Engineer: The target is a NIPSNAP family protein from an Acidimicrobiaceae bacterium, possibly just one domain of it. The binder is a nanobody, and both chains are numbered sequentially as shown.
Target sequence: MMTTQLRRYDIADKAGLDRLVAWFPKLIPVREKYGFSVDWAFADYEHLQFIWSVSHDGDFDAAMVEYDPSPERAEAFAGFDNPITGMKVGFVDRVV
Starting design: QVQLVESGGGLVQAGGSLRLSCAASGSFKRLLSVGWYRQAPGKQRELVAAIFSGVIIYYADSVKGRFTISRDNAKNTVYLQMNSLKPGDTAVYYCNLRALVGRTGESYWGQGTQVTVSS

Folding the sequences together gives this model.
């Protein structure tokens, strides 16, 4: 059964959102290595938000236990100039 | 079910230092973020510093290079080291913790600790 998590980030300014958009593809293969699928990702420049969905076809929480401390995740965030000022995360149900 | 207790506030001269502590108790499924907010009289509450997802660190421009957020997982405590304090740093400082409880994130706040920086 596919488990889907929605992640919503508030972003400091337009330049910060540009940096996040440029950086984000670096994270995709790291998520995939740990069994996640990055379903979609959108940058909302009007509201300065970055919103994306990540799914797992198994035990999502168990995969997070392996992903969170991984060296690949740490490397992806190394030197990341973070523009994120807020983060809301939760599980969601797919409608379509 | 999560309680936060701040400590370490007080009166300090400009240029001085303070270390705020936020001890968390209770249980939750997964920690999402921890942070410090502040609110001066007549102003909106602002995010000062945060750790998102354990590795994503944010500082407001006004405190970069002077404040350091850290976390001691063994003590379940979040710290804010405040150096080179200025009168403009005077505010009530609030600890915030966000955690996944069941399917959604929940937000928990402490009661606040006063920081007063005199010139």
């Amino acid at each position: 059964m596919m488990t889907t998590q929605l992640r919503r980030y508030d972003i400091a300014d337009k330049a910060g959102l540009d940096r996040l958009v440029a950086w984000f593809p670096k994270l995709i293969p790291v998520r995939e290595k740990y069994g996640f699928s990055v379903d979609w990702a959108f940058a909302d420049y009007e509201h300065l938000q970055f919103i994306w969905s990540v799914s797992h076809d198994g035990d999502f929480d168990a995969a997070m236990v392996e992903y969170d401390p991984s060296p690949e995740r740490a490397e992806a965030f190394a030197g990341f100039d973070n523009p994120i000022t807020g983060m809301k995360v939760g599980f969601v149900d797919r409608v379509v | 079910q999560v309680q936060l207790v701040e400590s370490g506030g007080g009166l300090v001269q400009a240029g001085g230092s303070l270390r705020l502590s936020c001890a968390a108790s209770g249980s939750f499924k997964r920690l999402l973020s921890v942070g410090w907010y502040r609110q001066a009289p007549g102003k909106q509450r602002e995010l000062v510093a945060a750790i998102f997802s354990g590795v994503i660190i944010y500082y407001a421009d006004s405190v970069k290079g002077r404040f350091t957020i850290s976390r001691d997982n063994a003590k379940n405590t979040v710290y804010l080291q405040m150096n080179s304090l200025k009168p403009g740093d005077t505010a009530v400082y609030y600890c915030n913790l966000r955690a996944l409880v069941g399917r959604t994130g929940e937000s928990y706040w402490g009661q606040g600790t006063q920081v007063t920086v005199s010139s």
What does the binding site look like?

Analyst: It mixes greasy and charged surface. Helices supply the target's D61, M64, D68, R73 and F77; strands supply R7, Y9, T85 to M87 and V89 to F91; loops add F80, N82 to I84 and D93. So there are acids, bases and hydrophobic patches to satisfy. Each verdict below is a prediction drawn from a modelled interface, and the structures are computed too; nothing here is measured.

Engineer: The starting design is the first baseline. Take Y58L in CDR2, an aromatic side chain exchanged for an aliphatic one. How does it fare?

Analyst: This mutant is predicted to bind much more weakly, so the baseline stays. In the baseline, the binder's Y58 lies against the target's T85. The model gives no reliable placement for L58, so its new contacts can't be read. A likely reason is that leucine, though hydrophobic, lacks the flat ring.

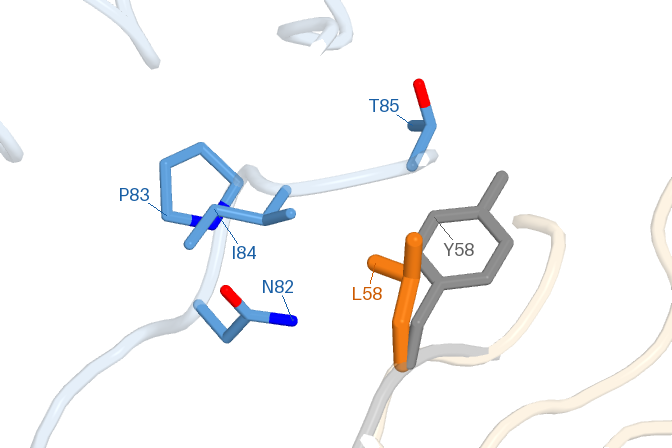
Y58L near target residues N82, P83, I84 and T85, with the old side chain gray, the new one orange and the target blue; the mutant is laid onto the earlier design's pose. Dashes in these pictures mark polar contacts in a single prediction; some don't hold up in repeat predictions, and the text doesn't count them.

Engineer: Next is R103W in CDR3, a positive charge traded for a large aromatic.

Analyst: The edit is predicted to diminish binding, and the baseline is unchanged. The binder's R103 forms a salt bridge with the target's D93, rests against F91 and pairs with F91 backbone to backbone. W103 has no dependable modelled position. Tryptophan carries no charge to answer D93, which probably accounts for some of the loss.

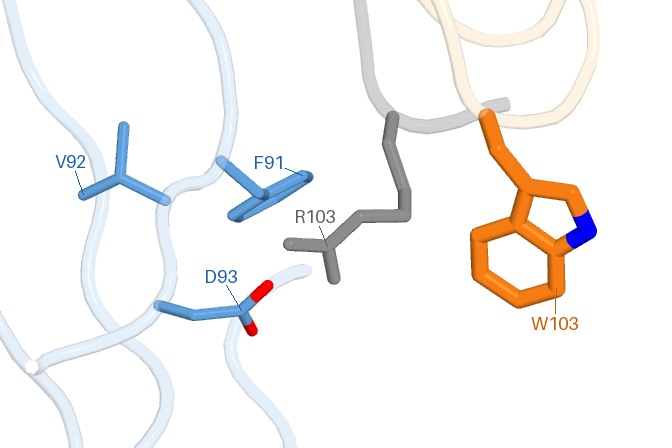
R103W near target residues F91, V92 and D93, with the mutant laid onto the earlier design's pose.

Engineer: F52V, in CDR2, keeps a hydrophobic side chain but shrinks it. What happens?

Analyst: The modelled interaction gets much weaker, so F52 remains. That binder phenylalanine covers a run of target residues, I84, T85, G86 and M87. The mutant's pose is too uncertain to show what V52 touches. Valine is probably too small to cover the same stretch.

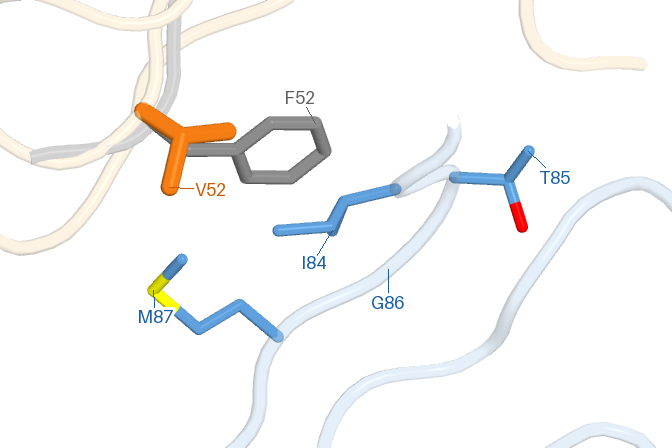
F52V near target residues I84, T85, G86 and M87, with the mutant laid onto the earlier design's pose.

Engineer: And K29S in CDR1, where a long basic side chain becomes a short neutral one?

Analyst: Binding is predicted to be far weaker, and the baseline holds. The binder's K29 makes a salt bridge with the target's D61. No trustworthy contact is modelled for S29. Serine has neither the charge nor the length of lysine, so D61 plausibly goes unanswered.

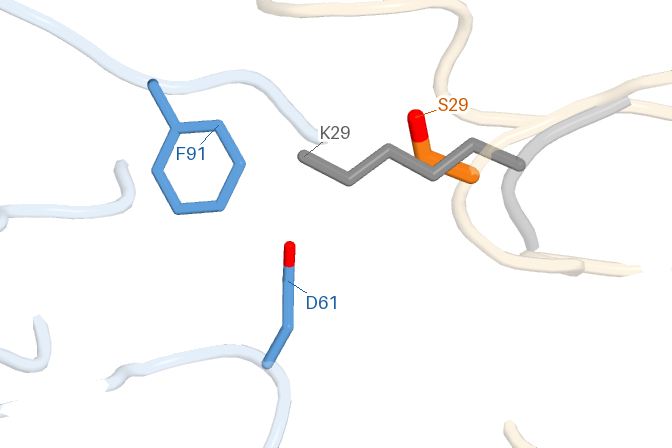
K29S near target residues D61 and F91.

Engineer: L32R is also in CDR1, and it puts a charge where there is an aliphatic side chain.

Analyst: It is predicted to bind much more weakly; L32 stays in the baseline. This binder leucine sits against the target's V89, a hydrophobic pairing. The model can't place R32 with any certainty. A charged side chain is a poor match for valine, which may be why the edit costs so much.

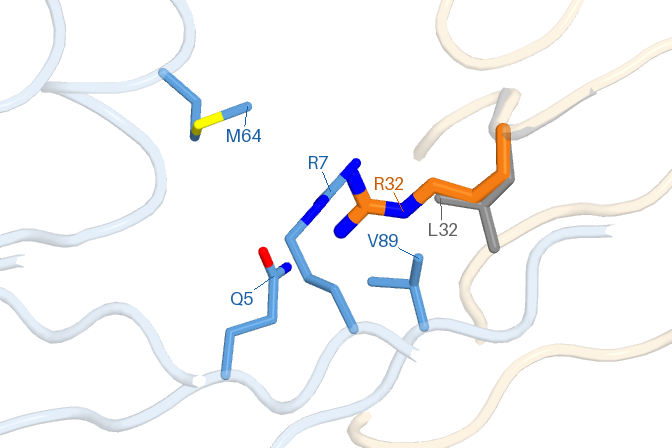
L32R near target residues Q5, R7, M64 and V89, with the mutant laid onto the earlier design's pose.

Engineer: R98T, in CDR3, removes a positive charge and leaves a small polar side chain. Which way does that go?

Analyst: The mutant is predicted to bind more tightly and becomes the new baseline. The binder's R98 sits close to the target's K88, and both are positively charged. T98 makes no lasting contact with the target, so the benefit seems to come from relieving repulsion, not from a new interaction.

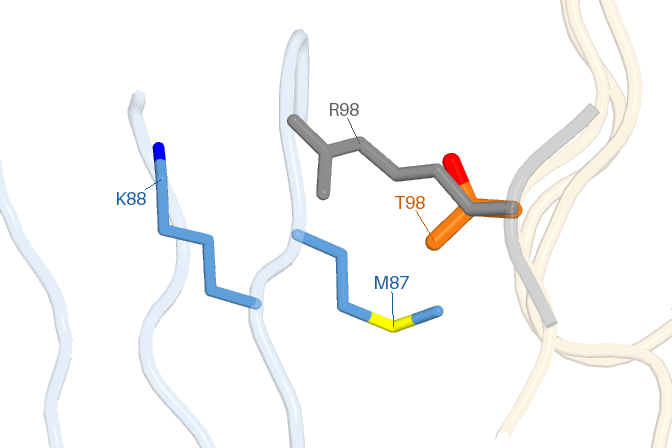
R98T near target residues M87 and K88.

Engineer: With T98 in the baseline, consider V55Y in CDR2, a small aliphatic replaced by a bulky aromatic with a hydroxyl.

Analyst: This edit is predicted to weaken binding, so V55 is kept. The binder's V55 touches the target's R73 and F77. Y55 still rests against R73 and adds hydrogen bonds to its side chain and to the backbone of R73 and A74, yet the F77 contact is gone. The extra polar contacts apparently don't repay that hydrophobic loss.

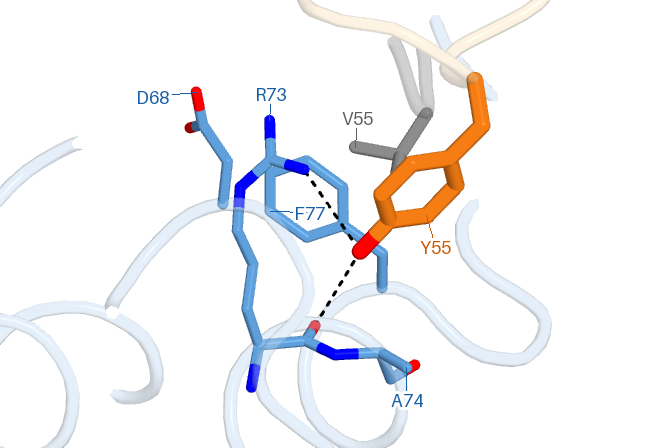
V55Y near target residues D68, R73, A74 and F77.

Engineer: Back to position 58, with Y58P: a rigid proline for the tyrosine.

Analyst: A large predicted loss, and the baseline stands. The contact at stake is again the binder's Y58 against the target's T85. P58 has no modelled placement worth trusting. Proline, like leucine, offers no aromatic ring, and its rigidity may also disturb the loop.

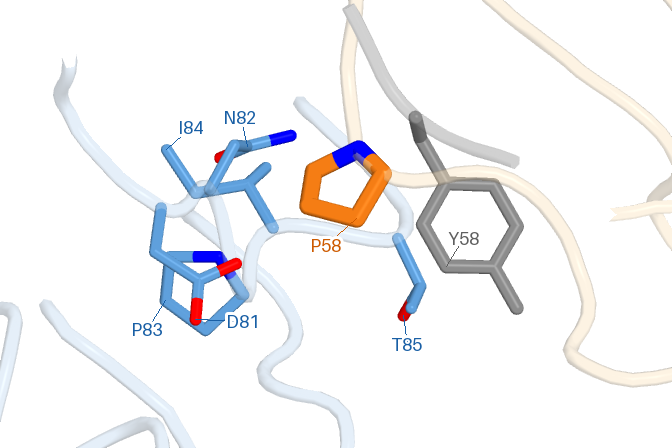
Y58P near target residues D81, N82, P83, I84 and T85, with the mutant laid onto the earlier design's pose.

Engineer: V55E puts an acid at position 55. The target's R73 is nearby, so does the charge matter?

Analyst: The mutant is predicted to bind more weakly, and V55 remains. Opposite charges might suggest a salt bridge, but the model shows E55 holding no lasting contact with the target. The valine's contacts with the target's R73 and F77 both disappear. An acid can't replace the hydrophobic contact with F77, which is a reasonable explanation.

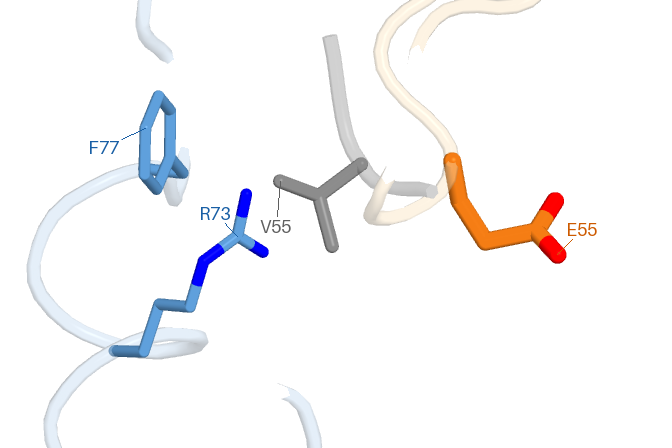
V55E near target residues R73 and F77.

Engineer: L100F, in CDR3, enlarges a hydrophobic side chain. Does the added size count?

Analyst: Predicted binding is essentially unchanged, so the baseline is not replaced. The binder's L100 only grazes the target's Q5, V89, G90 and F91, while F100 lies firmly against V89, G90 and F91. Elsewhere, the binder's R103 gains a side-chain hydrogen bond to the backbone of F91, and T104 settles against G90. Against that, the binder's K29 loses its salt bridge with the target's D61. Gains and loss may cancel.

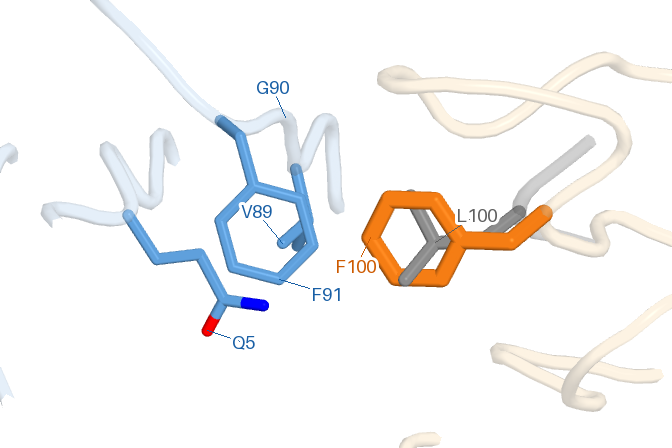
L100F near target residues Q5, V89, G90 and F91.

Engineer: Y58S tries a small polar side chain at position 58.

Analyst: It is predicted to diminish binding, and Y58 is retained. S58 forms a hydrogen bond with the backbone of the target's I84, and the binder's K64 picks up a salt bridge with the target's D81. Even so, the tyrosine's contact with T85 is lost. Serine is probably too small to make up for the ring.

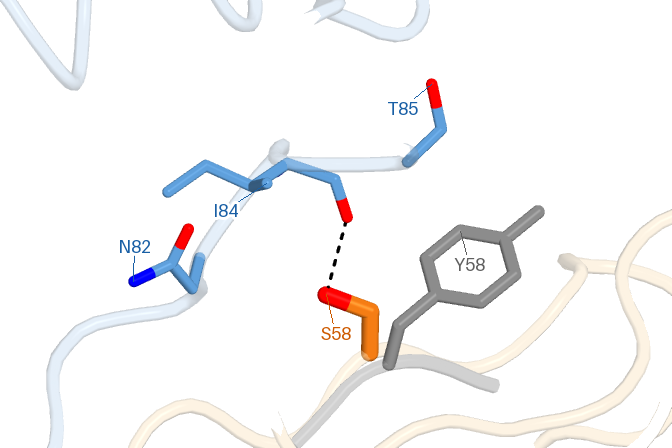
Y58S near target residues N82, I84 and T85.

Engineer: S53D, in CDR2, swaps a small neutral side chain for an acid.

Analyst: The modelled interaction gets stronger, and D53 joins T98 in the baseline. The binder's S53 has a hydrogen bond to the target's R7, and its backbone bonds to R73. D53 keeps the backbone bond, turns the R7 contact into a salt bridge and also touches M87. A negative charge facing a basic residue is the likely source of the gain.

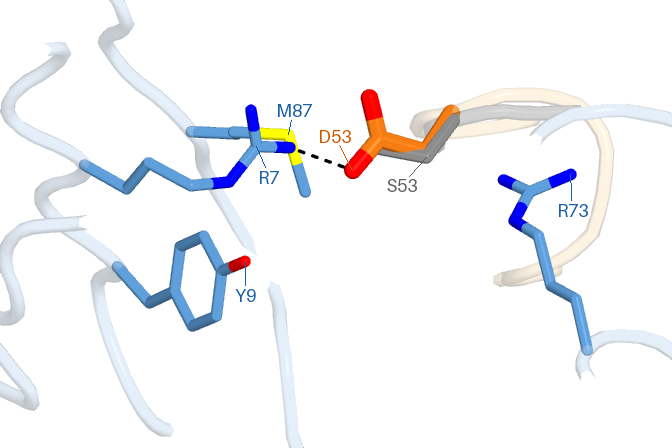
S53D near target residues R7, Y9, R73 and M87.

Engineer: On that baseline, what does F52A do, cutting the phenylalanine back to a methyl group?

Analyst: Binding is predicted to fall sharply, so F52 stays. The binder's phenylalanine again spans the target's I84, T85, G86 and M87, and the model offers no firm position for A52. Alanine is smaller still than valine, and the same loss of hydrophobic cover would explain both results.

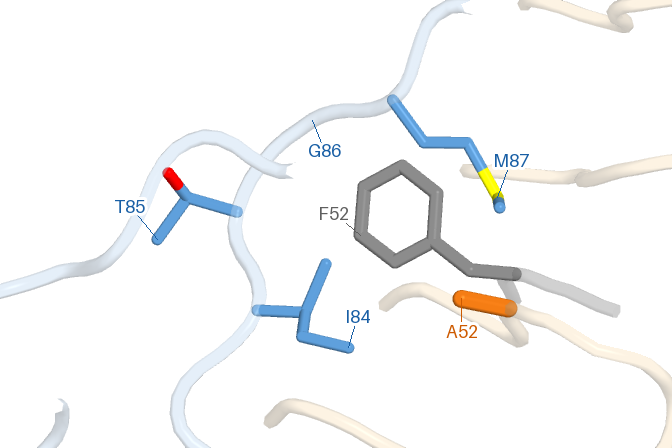
F52A near target residues I84, T85, G86 and M87.

Engineer: Y58P can be asked again, now that D53 and T98 are present.

Analyst: The answer is the same: a much weaker predicted interaction, with no change to the baseline. P58 has only marginal contact with the target's D81 and N82 and misses T85. The binder's I57 gains contact with N82, but D53 loses M87, and I56 loses both F77 and N82. The damage reaches the neighbouring CDR2 residues, which fits a rigid residue disturbing the loop.

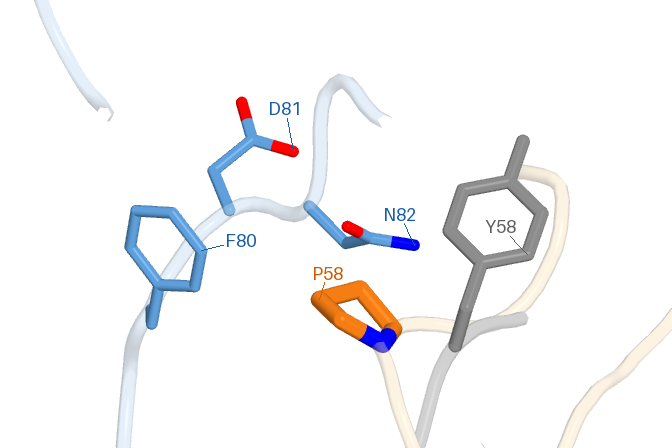
Y58P near target residues F80, D81 and N82, with the old binder laid onto the new pose.

Engineer: Y58Q gives position 58 a longer polar side chain. Is that any different?

Analyst: This mutant too is predicted to bind more weakly; Y58 stays. Q58 makes hydrogen bonds to the backbone of the target's N82 and I84, but it gives up the contact with T85, and the binder's I57 loses its backbone hydrogen bond to N82. As with serine, new polar contacts don't seem to replace the aromatic one.

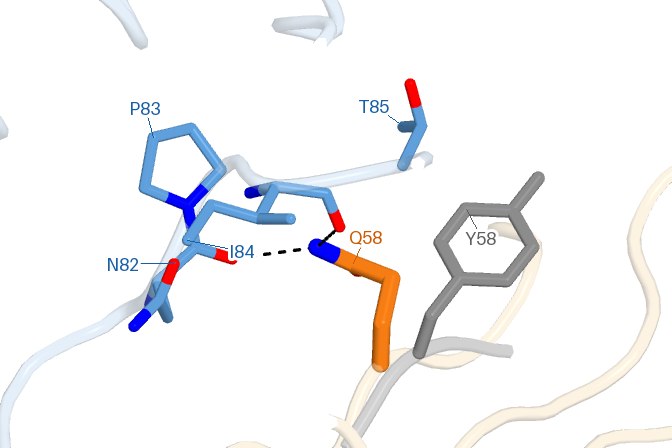
Y58Q near target residues N82, P83, I84 and T85.

Engineer: I56L, in CDR2, is a subtle edit: same atoms, different branching.

Analyst: It is predicted to boost binding, and L56 enters the baseline beside D53 and T98. The binder's I56 touches the target's F77, N82 and I84. L56 keeps F77 and N82, and exchanges I84 for F80. Leucine's shape perhaps suits the two phenylalanines better, though the contacts show only a modest rearrangement.

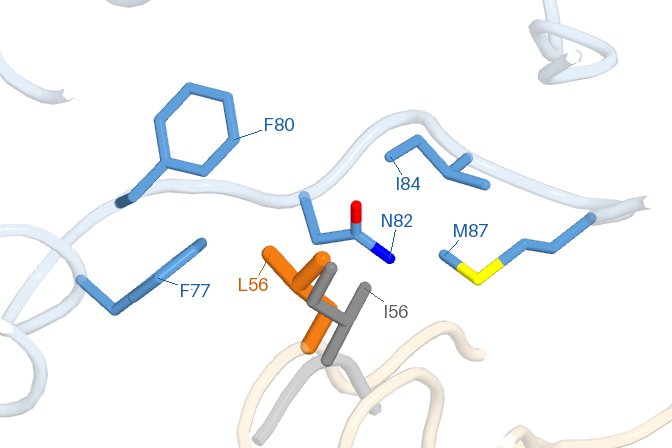
I56L near target residues F77, F80, N82, I84 and M87.

Engineer: D53Y replaces the acid at position 53 with a large aromatic.

Analyst: The predicted loss is large, and D53 is kept. Y53 doesn't lack contacts: it hydrogen-bonds to the target's R7 and Y9, rests against R7, Y9 and M87, and keeps the backbone bond to R73. But the salt bridge with R7 is gone. Nearby, the binder's V55 loses R73 and L56 loses F80. Missing charge and excess bulk are both plausible causes.

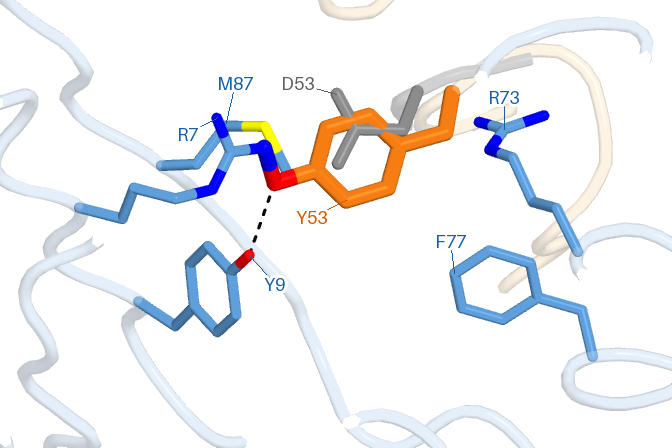
D53Y near target residues R7, Y9, R73, F77 and M87.

Engineer: E106V, in CDR3, turns an acid into an aliphatic side chain.

Analyst: Predicted binding stays about level, so the baseline keeps E106. Neither the binder's E106 nor V106 holds a lasting contact with the target, which fits an edit with little effect.

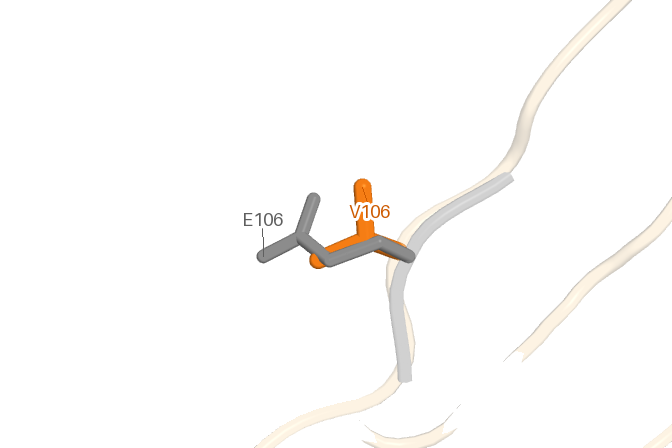
E106V, with no target residue close enough to be drawn.

Engineer: Where does that leave the design?

Analyst: The best design carries R98T, S53D and I56L, and is predicted to bind far more tightly than the starting one.
Final design: QVQLVESGGGLVQAGGSLRLSCAASGSFKRLLSVGWYRQAPGKQRELVAAIFDGVLIYYADSVKGRFTISRDNAKNTVYLQMNSLKPGDTAVYYCNLTALVGRTGESYWGQGTQVTVSS

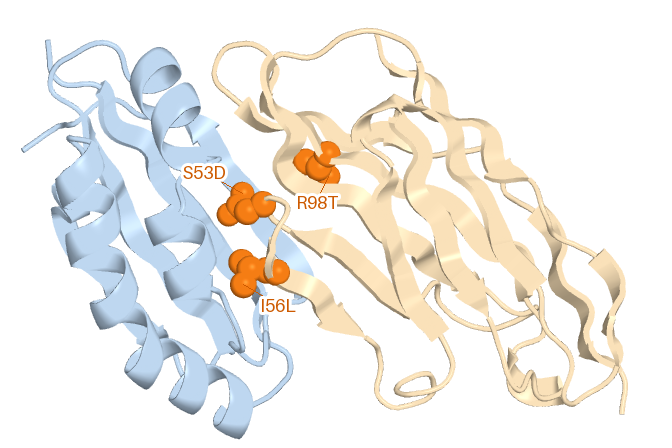
The whole final complex, with the target pale blue, the binder pale orange and the side chains that differ from the start shown as orange spheres.

Engineer: So what does this target want from a binder?

Analyst: The predictions favor a CDR2 that covers the hydrophobic surface and answers the basic residues beside it. Position 58 wants tyrosine against the target's T85; leucine, proline, serine and glutamine are all predicted to fall short, even when they gain hydrogen bonds. Position 52 wants phenylalanine's size along I84 to M87, since valine and alanine both score as large losses. Position 55 suits a compact aliphatic that reaches F77, and position 56 favors leucine over isoleucine. At position 53, an acid facing R7 is preferred to both serine and tyrosine.

In CDR1, position 32 wants a hydrophobic side chain against V89, not a charge. Position 29 favors lysine over serine, opposite D61, but L100F loses that salt bridge without an overall penalty, so its worth on its own is uncertain. R30, which pairs with D68, is never varied.

In CDR3, arginine at 103 is favored over tryptophan, in keeping with its bridge to D93. Position 98 should avoid a positive charge near K88. Positions 100 and 106 tolerate the single edits tried there.

The habits to avoid are shrinking or removing the aromatics in CDR2, placing charge against hydrophobic patches, putting like charges together, and assuming that extra hydrogen bonds will improve the predicted interaction. Whether any of these designs binds in reality is still unknown.